The starting design is a nanobody set against the helices of a TRCF domain-containing protein from Enterobacteriaceae.

Target sequence: PALIPEDYLPDVHARLILYKRIANAPDEEGLRELQVEMIDRFGLLPDPAKNLMRLTLLKLQAEKLGILKVDAGPQGGRIEFAADTQVDPLVG

Starting nanobody: QVQLVESGGGLVQPGGRLRLSCAASGFTKPPPISQWYRQSPGTERELVAAIFRPGLFQDYGDSVKGRFTISRDNAKTTVYLEMNSLKPEDTATYYCSANRNGVDYWGRGTQVTVSS

Predicted starting complex, target first:
């Protein structure tokens, strides 16, 4: 799963604010800065939150290459690119 | 140009169910996050449910977890809130919201009243 778990951050309103910030991160640097902020405030990311960050990073990288803008339109493109094939390079 | 229009509200007895719909128009791409909020007179607006597009994840406020389900029809850009086991404390105006490019968009709201 790719989410912010309740035991990491119990307040659903706070989780939603973070989801919005993650979804609207302007680039890879912005996303990394947000990750650092989360770690500073709430602690090390649990695996579901790491997965959310990996998926977001993949989306940003694909947009940079122009891949997802065109081919993702018909189906939304969401689930095919959520596969675990690119997880390892984004853990860093 | 963006419009969110809620429907499906009404008067229902305790223990009843309702399904709210939020029709979205004016978005060039489906928004990555869609939400339902509610507000009773004299209270602050409360997050009810959210649906996040990557991974098709849903999140809920504690008071509705297990009773409400948010879902989304991306082909029609319609967001739903299925409300079961309704209680008088669920009485509120329910607002649909979506976030795109850091901007929150809001509907006008639909009234849900749970009363015997």
């Amino acid at each position: 799963p790719a989410l912010i778990p309740e035991d990491y951050l119990p307040d659903v309103h706070a989780r939603l604010i973070l989801y919005k910030r993650i979804a609207n991160a302007p680039d890879e640097e912005g996303l990394r800065e947000l990750q650092v902020e989360m770690i500073d405030r709430f602690g090390l990311l649990p695996d579901p939150a790491k997965n959310l960050m990996r998926l977001t990073l993949l989306k940003l990288q694909a947009e940079k290459l122009g891949i997802l803008k065109v081919d993702a339109g018909p189906q939304g493109g969401r689930i095919e690119f959520a596969a675990d094939t690119q997880v390892d390079p984004l853990v860093g | 140009q963006v419009q969110l229009v809620e429907s499906g509200g009404g008067l229902v007895q305790p223990g009843g169910r309702l399904r709210l719909s939020c029709a979205a128009s004016g978005f060039t791409k489906p928004p990555p996050i869609s939400q339902w909020y509610r507000q009773s007179p004299g209270t602050e607006r409360e997050l009810v449910a959210a649906i996040f597009r990557p991974g098709l994840f849903q999140d809920y406020g504690d008071s509705v977890k297990g009773r409400f389900t948010i879902s989304r029809d991306n082909a029609k850009t319609t967001v739903y809130l299925e409300m079961n086991s309704l209680k008088p404390e669920d009485t509120a105006t329910y607002y649909c919201s979506a976030n795109r490019n850091g901007v929150d968009y809001w509907g006008r709201g639909t009234q849900v009243t749970v009363s015997s």

Residues are numbered sequentially along each chain, not by an antibody scheme. The binder's three CDR loops and its framework cover the target's Val12, Leu16 and Tyr19, with salt bridges to Glu6, Arg15 and Lys20 and hydrogen bonds to Asn24. All structures here are models, and every effect on binding is predicted from them rather than measured. Mutations always refer to the binder.

## Design 1

In CDR2, Phe52 rests on target Tyr19, while Pro54 has no steady partner. What follows from p.Phe52Leu and p.Pro54Ile?

The design is predicted to bind better and becomes the running best. The pose shifts: binder Leu52 touches the target's Tyr19 and Leu52, Ile54 reaches target Leu55, and binder Asp59 gains a hydrogen bond to Tyr19. The aliphatic pair probably suits this leucine-rich patch.

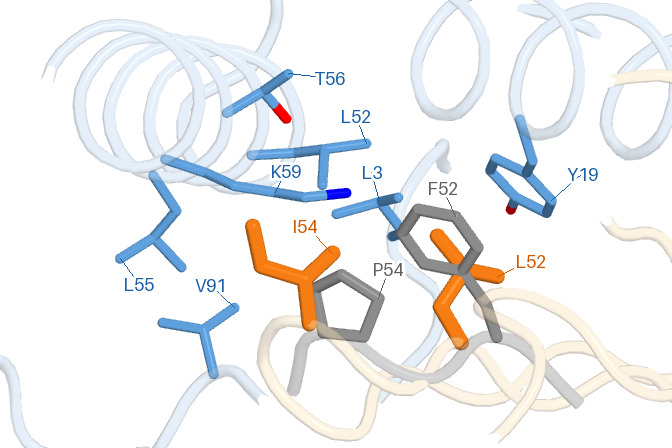
Mutations p.Phe52Leu and p.Pro54Ile near target Tyr19, Leu52 and Leu55, with old side chains gray, new ones orange and target residues blue. Throughout, dashed lines are the polar contacts of just the one model drawn; the text counts only contacts that most of the models share.

## Design 2

How do p.Leu52Tyr and p.Ile54Leu fare on that same patch?

They are predicted to destabilize the complex greatly. No reliable pose emerges, so the cause is uncertain, though both change the shape of side chains that were packed against the target.

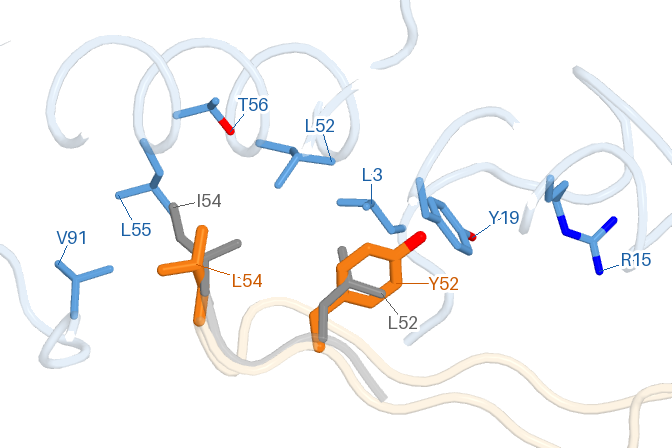
Mutations p.Leu52Tyr and p.Ile54Leu, laid onto the earlier pose near target Tyr19, Leu52 and Leu55.

## Design 3

Binder Ile54 touches target Leu55, and CDR3's Asp104 pairs with target Lys20. What about p.Ile54Val with p.Asp104His?

This design is predicted to bind far worse, and its placement is unresolved. Valine has less reach and histidine lacks the negative charge; either could matter.

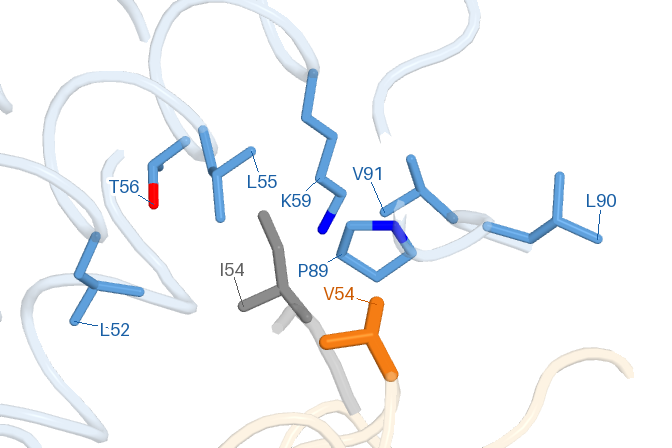
Mutation p.Ile54Val, laid onto the earlier pose near target Leu52 and Leu55.

## Design 4

Binder Phe57 lies on target Leu3 and Leu52. Binder Asp59 forms a salt bridge with target Arg15 and contacts Val12 and Tyr19. Where do p.Phe57Tyr and p.Asp59Leu lead?

Predicted binding is about the same, and the running best stays. In a shifted pose, Tyr57 hydrogen-bonds to the backbone of target Ala2, and Leu59 packs against target Leu16 and Tyr19. These gains may offset the lost salt bridge.

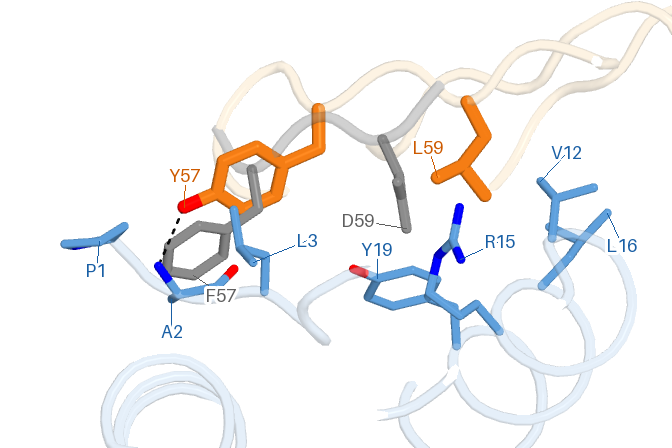
Mutations p.Phe57Tyr and p.Asp59Leu near target Ala2, Arg15, Leu16 and Tyr19.

## Design 5

CDR1's Ile33 covers target Tyr19, Lys20 and Ala23. What happens when p.Ile33Val joins p.Asp59Lys, at the partner of target Arg15?

The complex is predicted to be far less stable, with no dependable pose. Lysine would put a positive charge beside Arg15, a plausible cause, though the shorter valine may contribute.

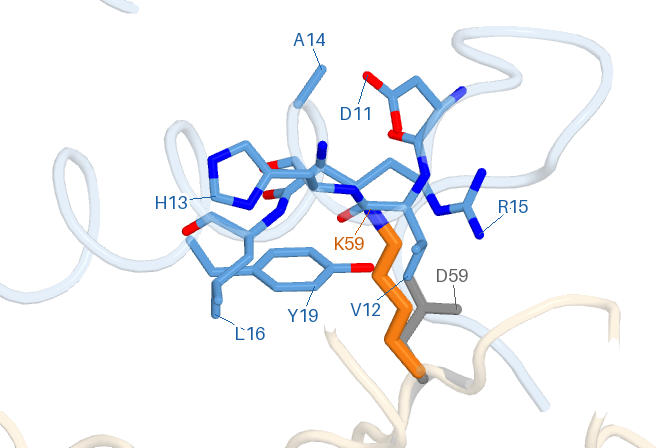
Mutation p.Asp59Lys, laid onto the earlier pose near target Arg15 and Tyr19.

## Design 6

Binder Leu52 meets the target's Tyr19 and Leu52, while binder Asn101 only grazes target Asn24. What do p.Leu52Trp and p.Asn101Asp bring?

The pair is predicted to bind worse. Yet Trp52 adds contacts with target Ile22 and Ala23, and Asp101 makes a backbone hydrogen bond to Asn24. The pose shifts, perhaps to accommodate the large ring, so more contact need not mean a better fit.

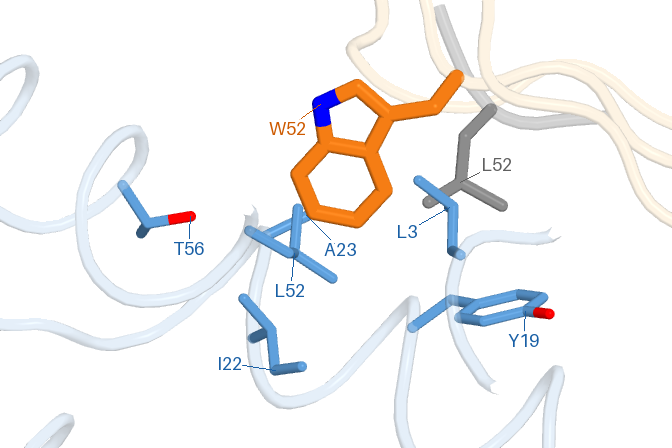
Mutation p.Leu52Trp near target Tyr19, Ile22 and Ala23.

## Design 7

Binder Pro32 touches target Ala23, and Ile33 spans target Tyr19, Lys20 and Ala23. How does the interface take p.Pro32Met and p.Ile33Tyr?

A large destabilization is predicted, and the binder finds no convincing position. Two larger side chains may crowd the helix.

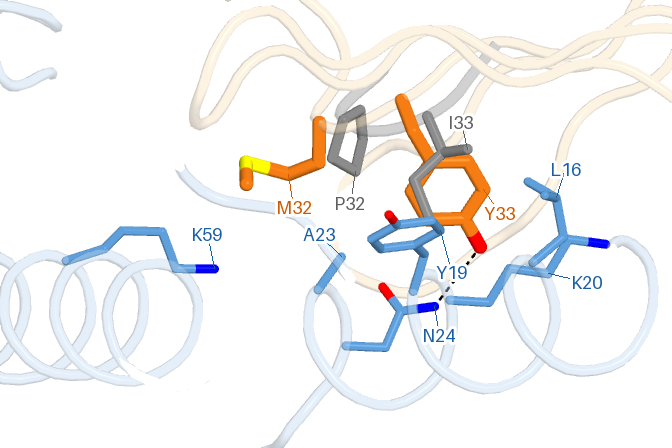
Mutations p.Pro32Met and p.Ile33Tyr near target Tyr19, Lys20 and Ala23.

## Design 8

Consider p.Pro32Asn, again beside target Ala23, with p.Leu56Asp, at a position lacking steady contact. Which way does the prediction move?

These mutations are predicted to stabilize the complex, and both carry forward. Asn32 keeps the Ala23 contact, and Asp56 has no regular partner. Binder Ile33 trades target Ala23 for Leu16, so the loop may settle differently, but the contacts offer no clear explanation.

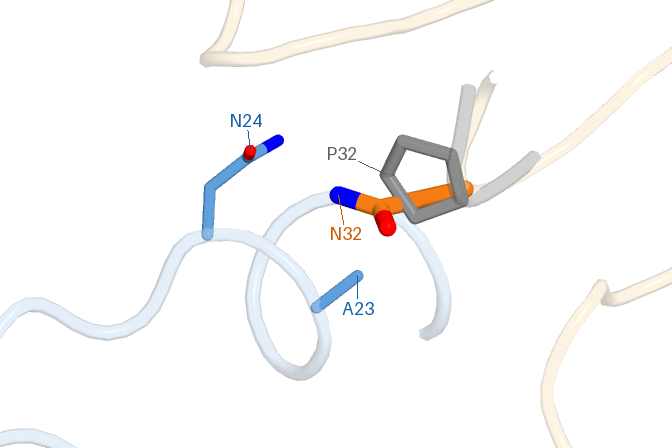
Mutation p.Pro32Asn near target Ala23 and Asn24.

## Design 9

Binder Pro30 has no stable contact, and Phe57 now lies along target Pro1, Ala2 and Leu3. What is the effect of p.Pro30Ser and p.Phe57Met?

Predicted binding hardly changes, so neither is kept. Ser30 stays unengaged and Met57 touches the same residues, suggesting that this contact needs no aromatic ring.

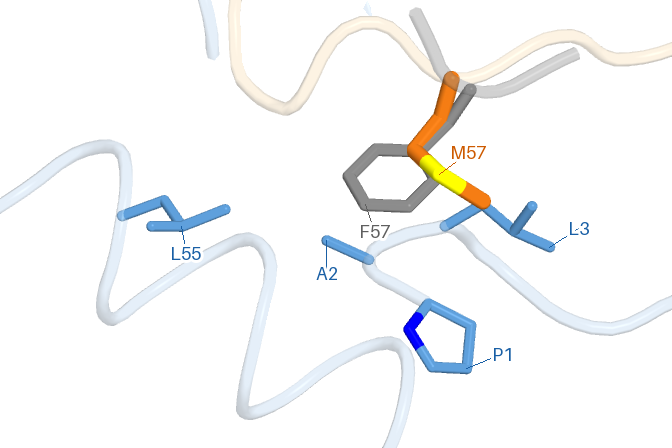
Mutation p.Phe57Met near target Pro1, Ala2 and Leu3.

## Design 10

With binder Asn32 on target Ala23 and Phe57 on the target's N-terminal residues, what comes of p.Asn32His and p.Phe57Tyr?

The design is predicted to bind worse. His32 retains Ala23, while Tyr57 touches target Leu3 and Tyr19 but leaves Pro1 and Ala2. Tyr57 also appeared in a neutral design, so histidine or the changed surroundings may be responsible.

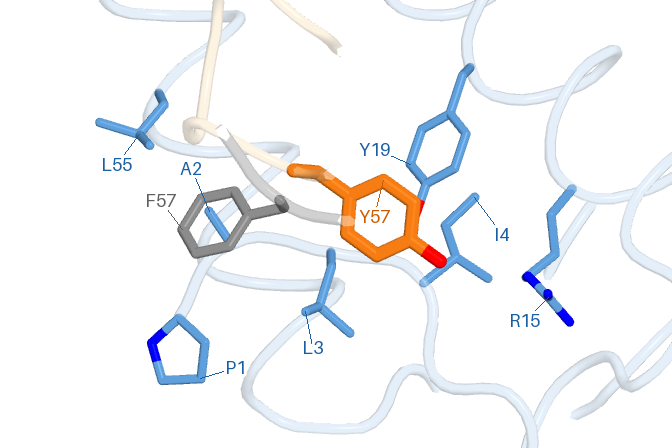
Mutation p.Phe57Tyr near target Ala2, Leu3 and Tyr19.

## Design 11

Return to the binder's contacts with target Leu55 and Lys20. How do p.Ile54Lys and p.Asp104Leu perform there?

Far worse binding is predicted, without a trustworthy pose. A charge would face a hydrophobic patch while Lys20 loses its acidic partner, and both seem unfavorable.

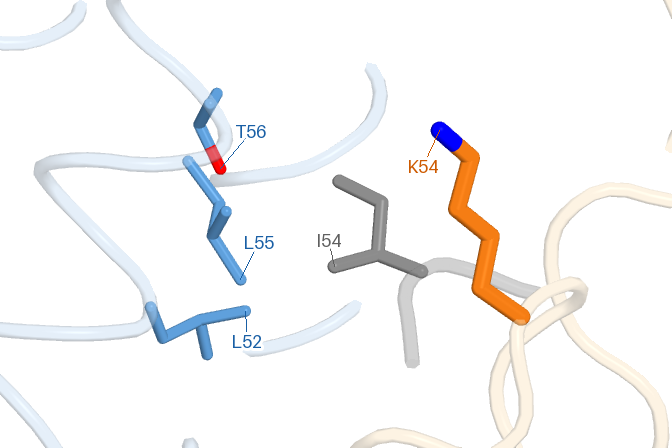
Mutation p.Ile54Lys, laid onto the earlier pose near target Leu52 and Leu55.

## Design 12

And what of p.Ile54Asn and p.Asp104Trp, facing the same Leu55 and Lys20?

They are predicted to destabilize the complex severely, leaving the pose undetermined. Asparagine probably suits leucine poorly, and tryptophan cannot form a salt bridge. Their separate effects are unknown.

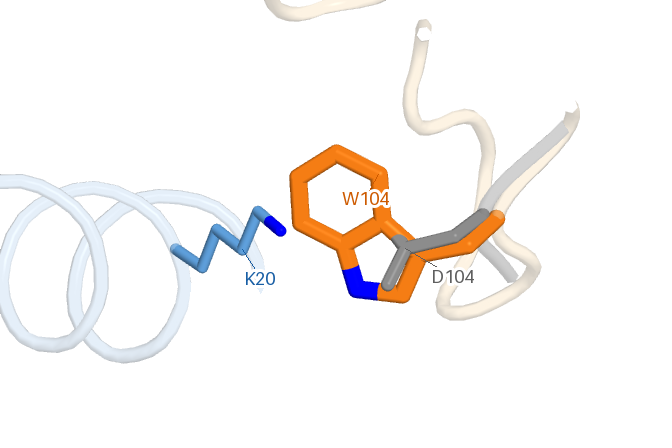
Mutation p.Asp104Trp, laid onto the earlier pose near target Lys20.

## Design 13

Binder Phe57 covers target Pro1, Ala2 and Leu3, and Asn101 brushes target Asn24. What results from p.Phe57Gly and p.Asn101Arg?

The design is predicted to bind better and takes over as the running best. Gly57 scarcely reaches Ala2, and Arg101 still only brushes Asn24, but binder Ile54 gains contact with target Lys59. Removing the ring may let CDR2 settle, although neither mutation is tested alone.

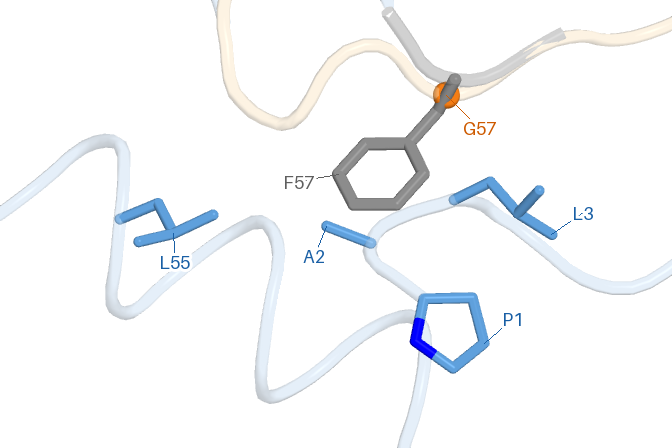
Mutation p.Phe57Gly near target Pro1, Ala2 and Leu3.

## Design 14

Neither Pro31 nor Arg100 of the binder consistently touches the target. What do p.Pro31Ile and p.Arg100Val do?

They are predicted to stabilize the complex, and both are kept. Neither new residue makes steady contact, so the interface does not explain the gain; an effect on loop shape is possible.

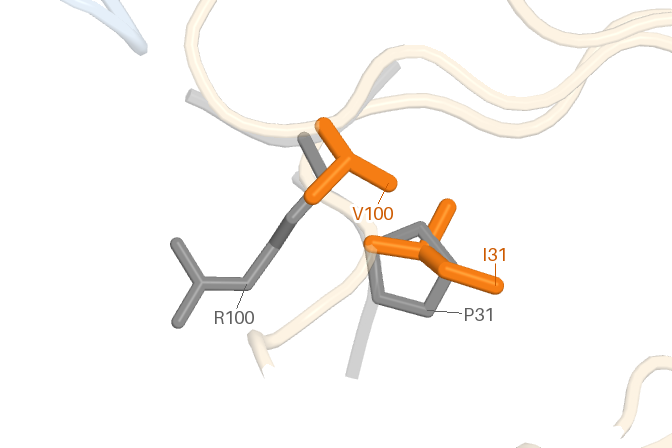
Mutations p.Pro31Ile and p.Arg100Val, with no target residue close enough to be drawn.

## Design 15

Binder Ile54 rests on target Leu55 and Lys59, and Gly57 skims target Ala2 and Leu3. How do p.Ile54Gln and p.Gly57Trp compare?

This combination is predicted to bind far worse. Trp57 reaches target Leu3, Leu16 and Tyr19, but Gln54 has no steady partner and binder Leu52 leaves target Leu52. Trp57 hydrogen-bonds to Tyr19 while binder Asp59 no longer does. The new contacts apparently fail to repay those lost.

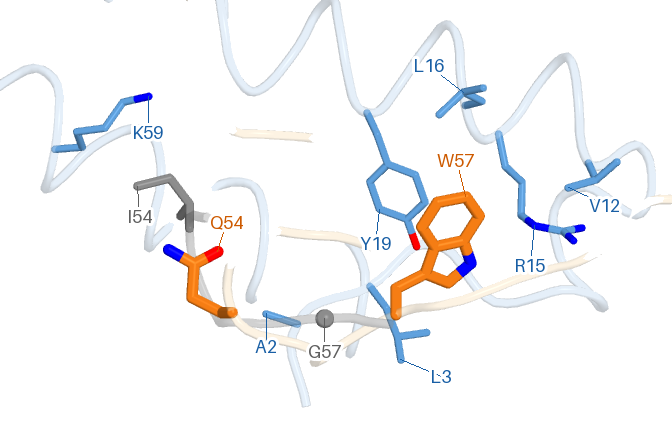
Mutations p.Ile54Gln and p.Gly57Trp near target Leu3, Leu16, Tyr19 and Lys59.

## Design 16

Binder Asp59 engages target Arg15 and Tyr19, and Gly102 makes a backbone hydrogen bond to target Asn24. What follows p.Asp59Tyr and p.Gly102Gln?

The pair is predicted to destabilize the complex greatly. Tyr59 packs against target Val12, Arg15 and Leu16 and hydrogen-bonds to the Ile4 backbone, but the salt bridge and Gly102's bond are gone. The pose shifts, and binder Ile33 and Gln35 lose Leu16. Since a design with Leu59 held level, the lost charge is probably not the whole reason.

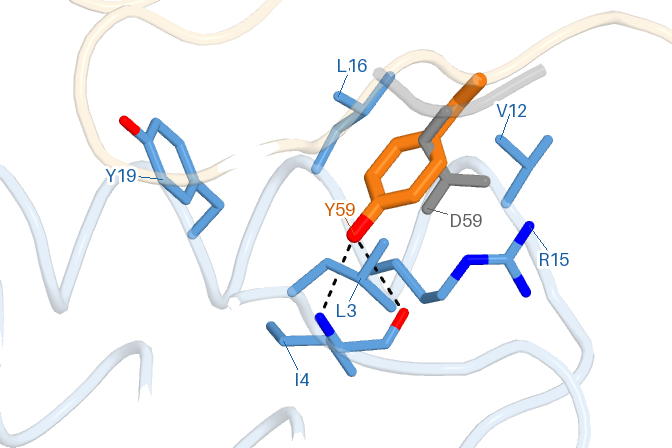
Mutation p.Asp59Tyr near target Ile4, Val12, Arg15 and Leu16.

## What the predictions favor

The overall best is design 14, predicted to bind far better than the start. It carries p.Pro31Ile, p.Pro32Asn, p.Phe52Leu, p.Pro54Ile, p.Leu56Asp, p.Phe57Gly, p.Arg100Val and p.Asn101Arg.

Final sequence: QVQLVESGGGLVQPGGRLRLSCAASGFTKPINISQWYRQSPGTERELVAAILRIGDGQDYGDSVKGRFTISRDNAKTTVYLEMNSLKPEDTATYYCSANVRGVDYWGRGTQVTVSS

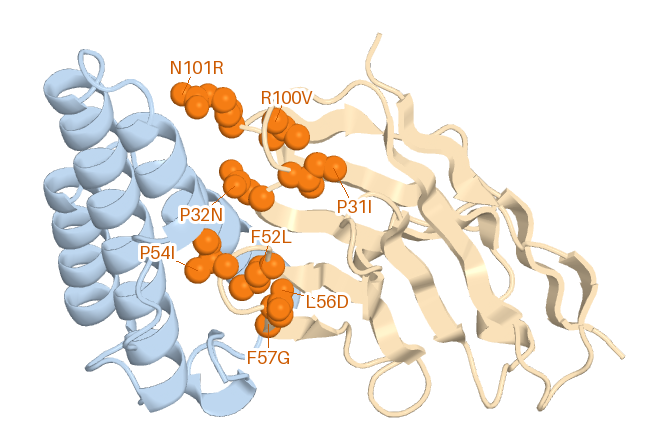
The whole final complex, with the target pale blue, the binder pale orange and side chains that differ from the start as orange spheres.

The predictions favor medium-sized aliphatic side chains on the hydrophobic surface: binder Ile33 and Leu47 around target Leu16, binder Leu52 on target Tyr19 and Leu52, and binder Ile54 on target Leu55. Around these, binder Asp59 and Asp104 pair with target Arg15 and Lys20, and binder Lys65 with target Glu6. Binder Gln35 hydrogen-bonds to Lys20, while Asn32, Asn99 and the Gly102 backbone engage target Asn24. Position 57 can do without a side chain.

Because mutations come in pairs, the cautions are inferences. The predictions disfavor bulky rings at binder positions 33 and 52, polar or charged residues at 54, and lysine or tyrosine at 59. They also favor keeping Gly102 and Asp104, though Asp104 is only ever changed together with Ile54.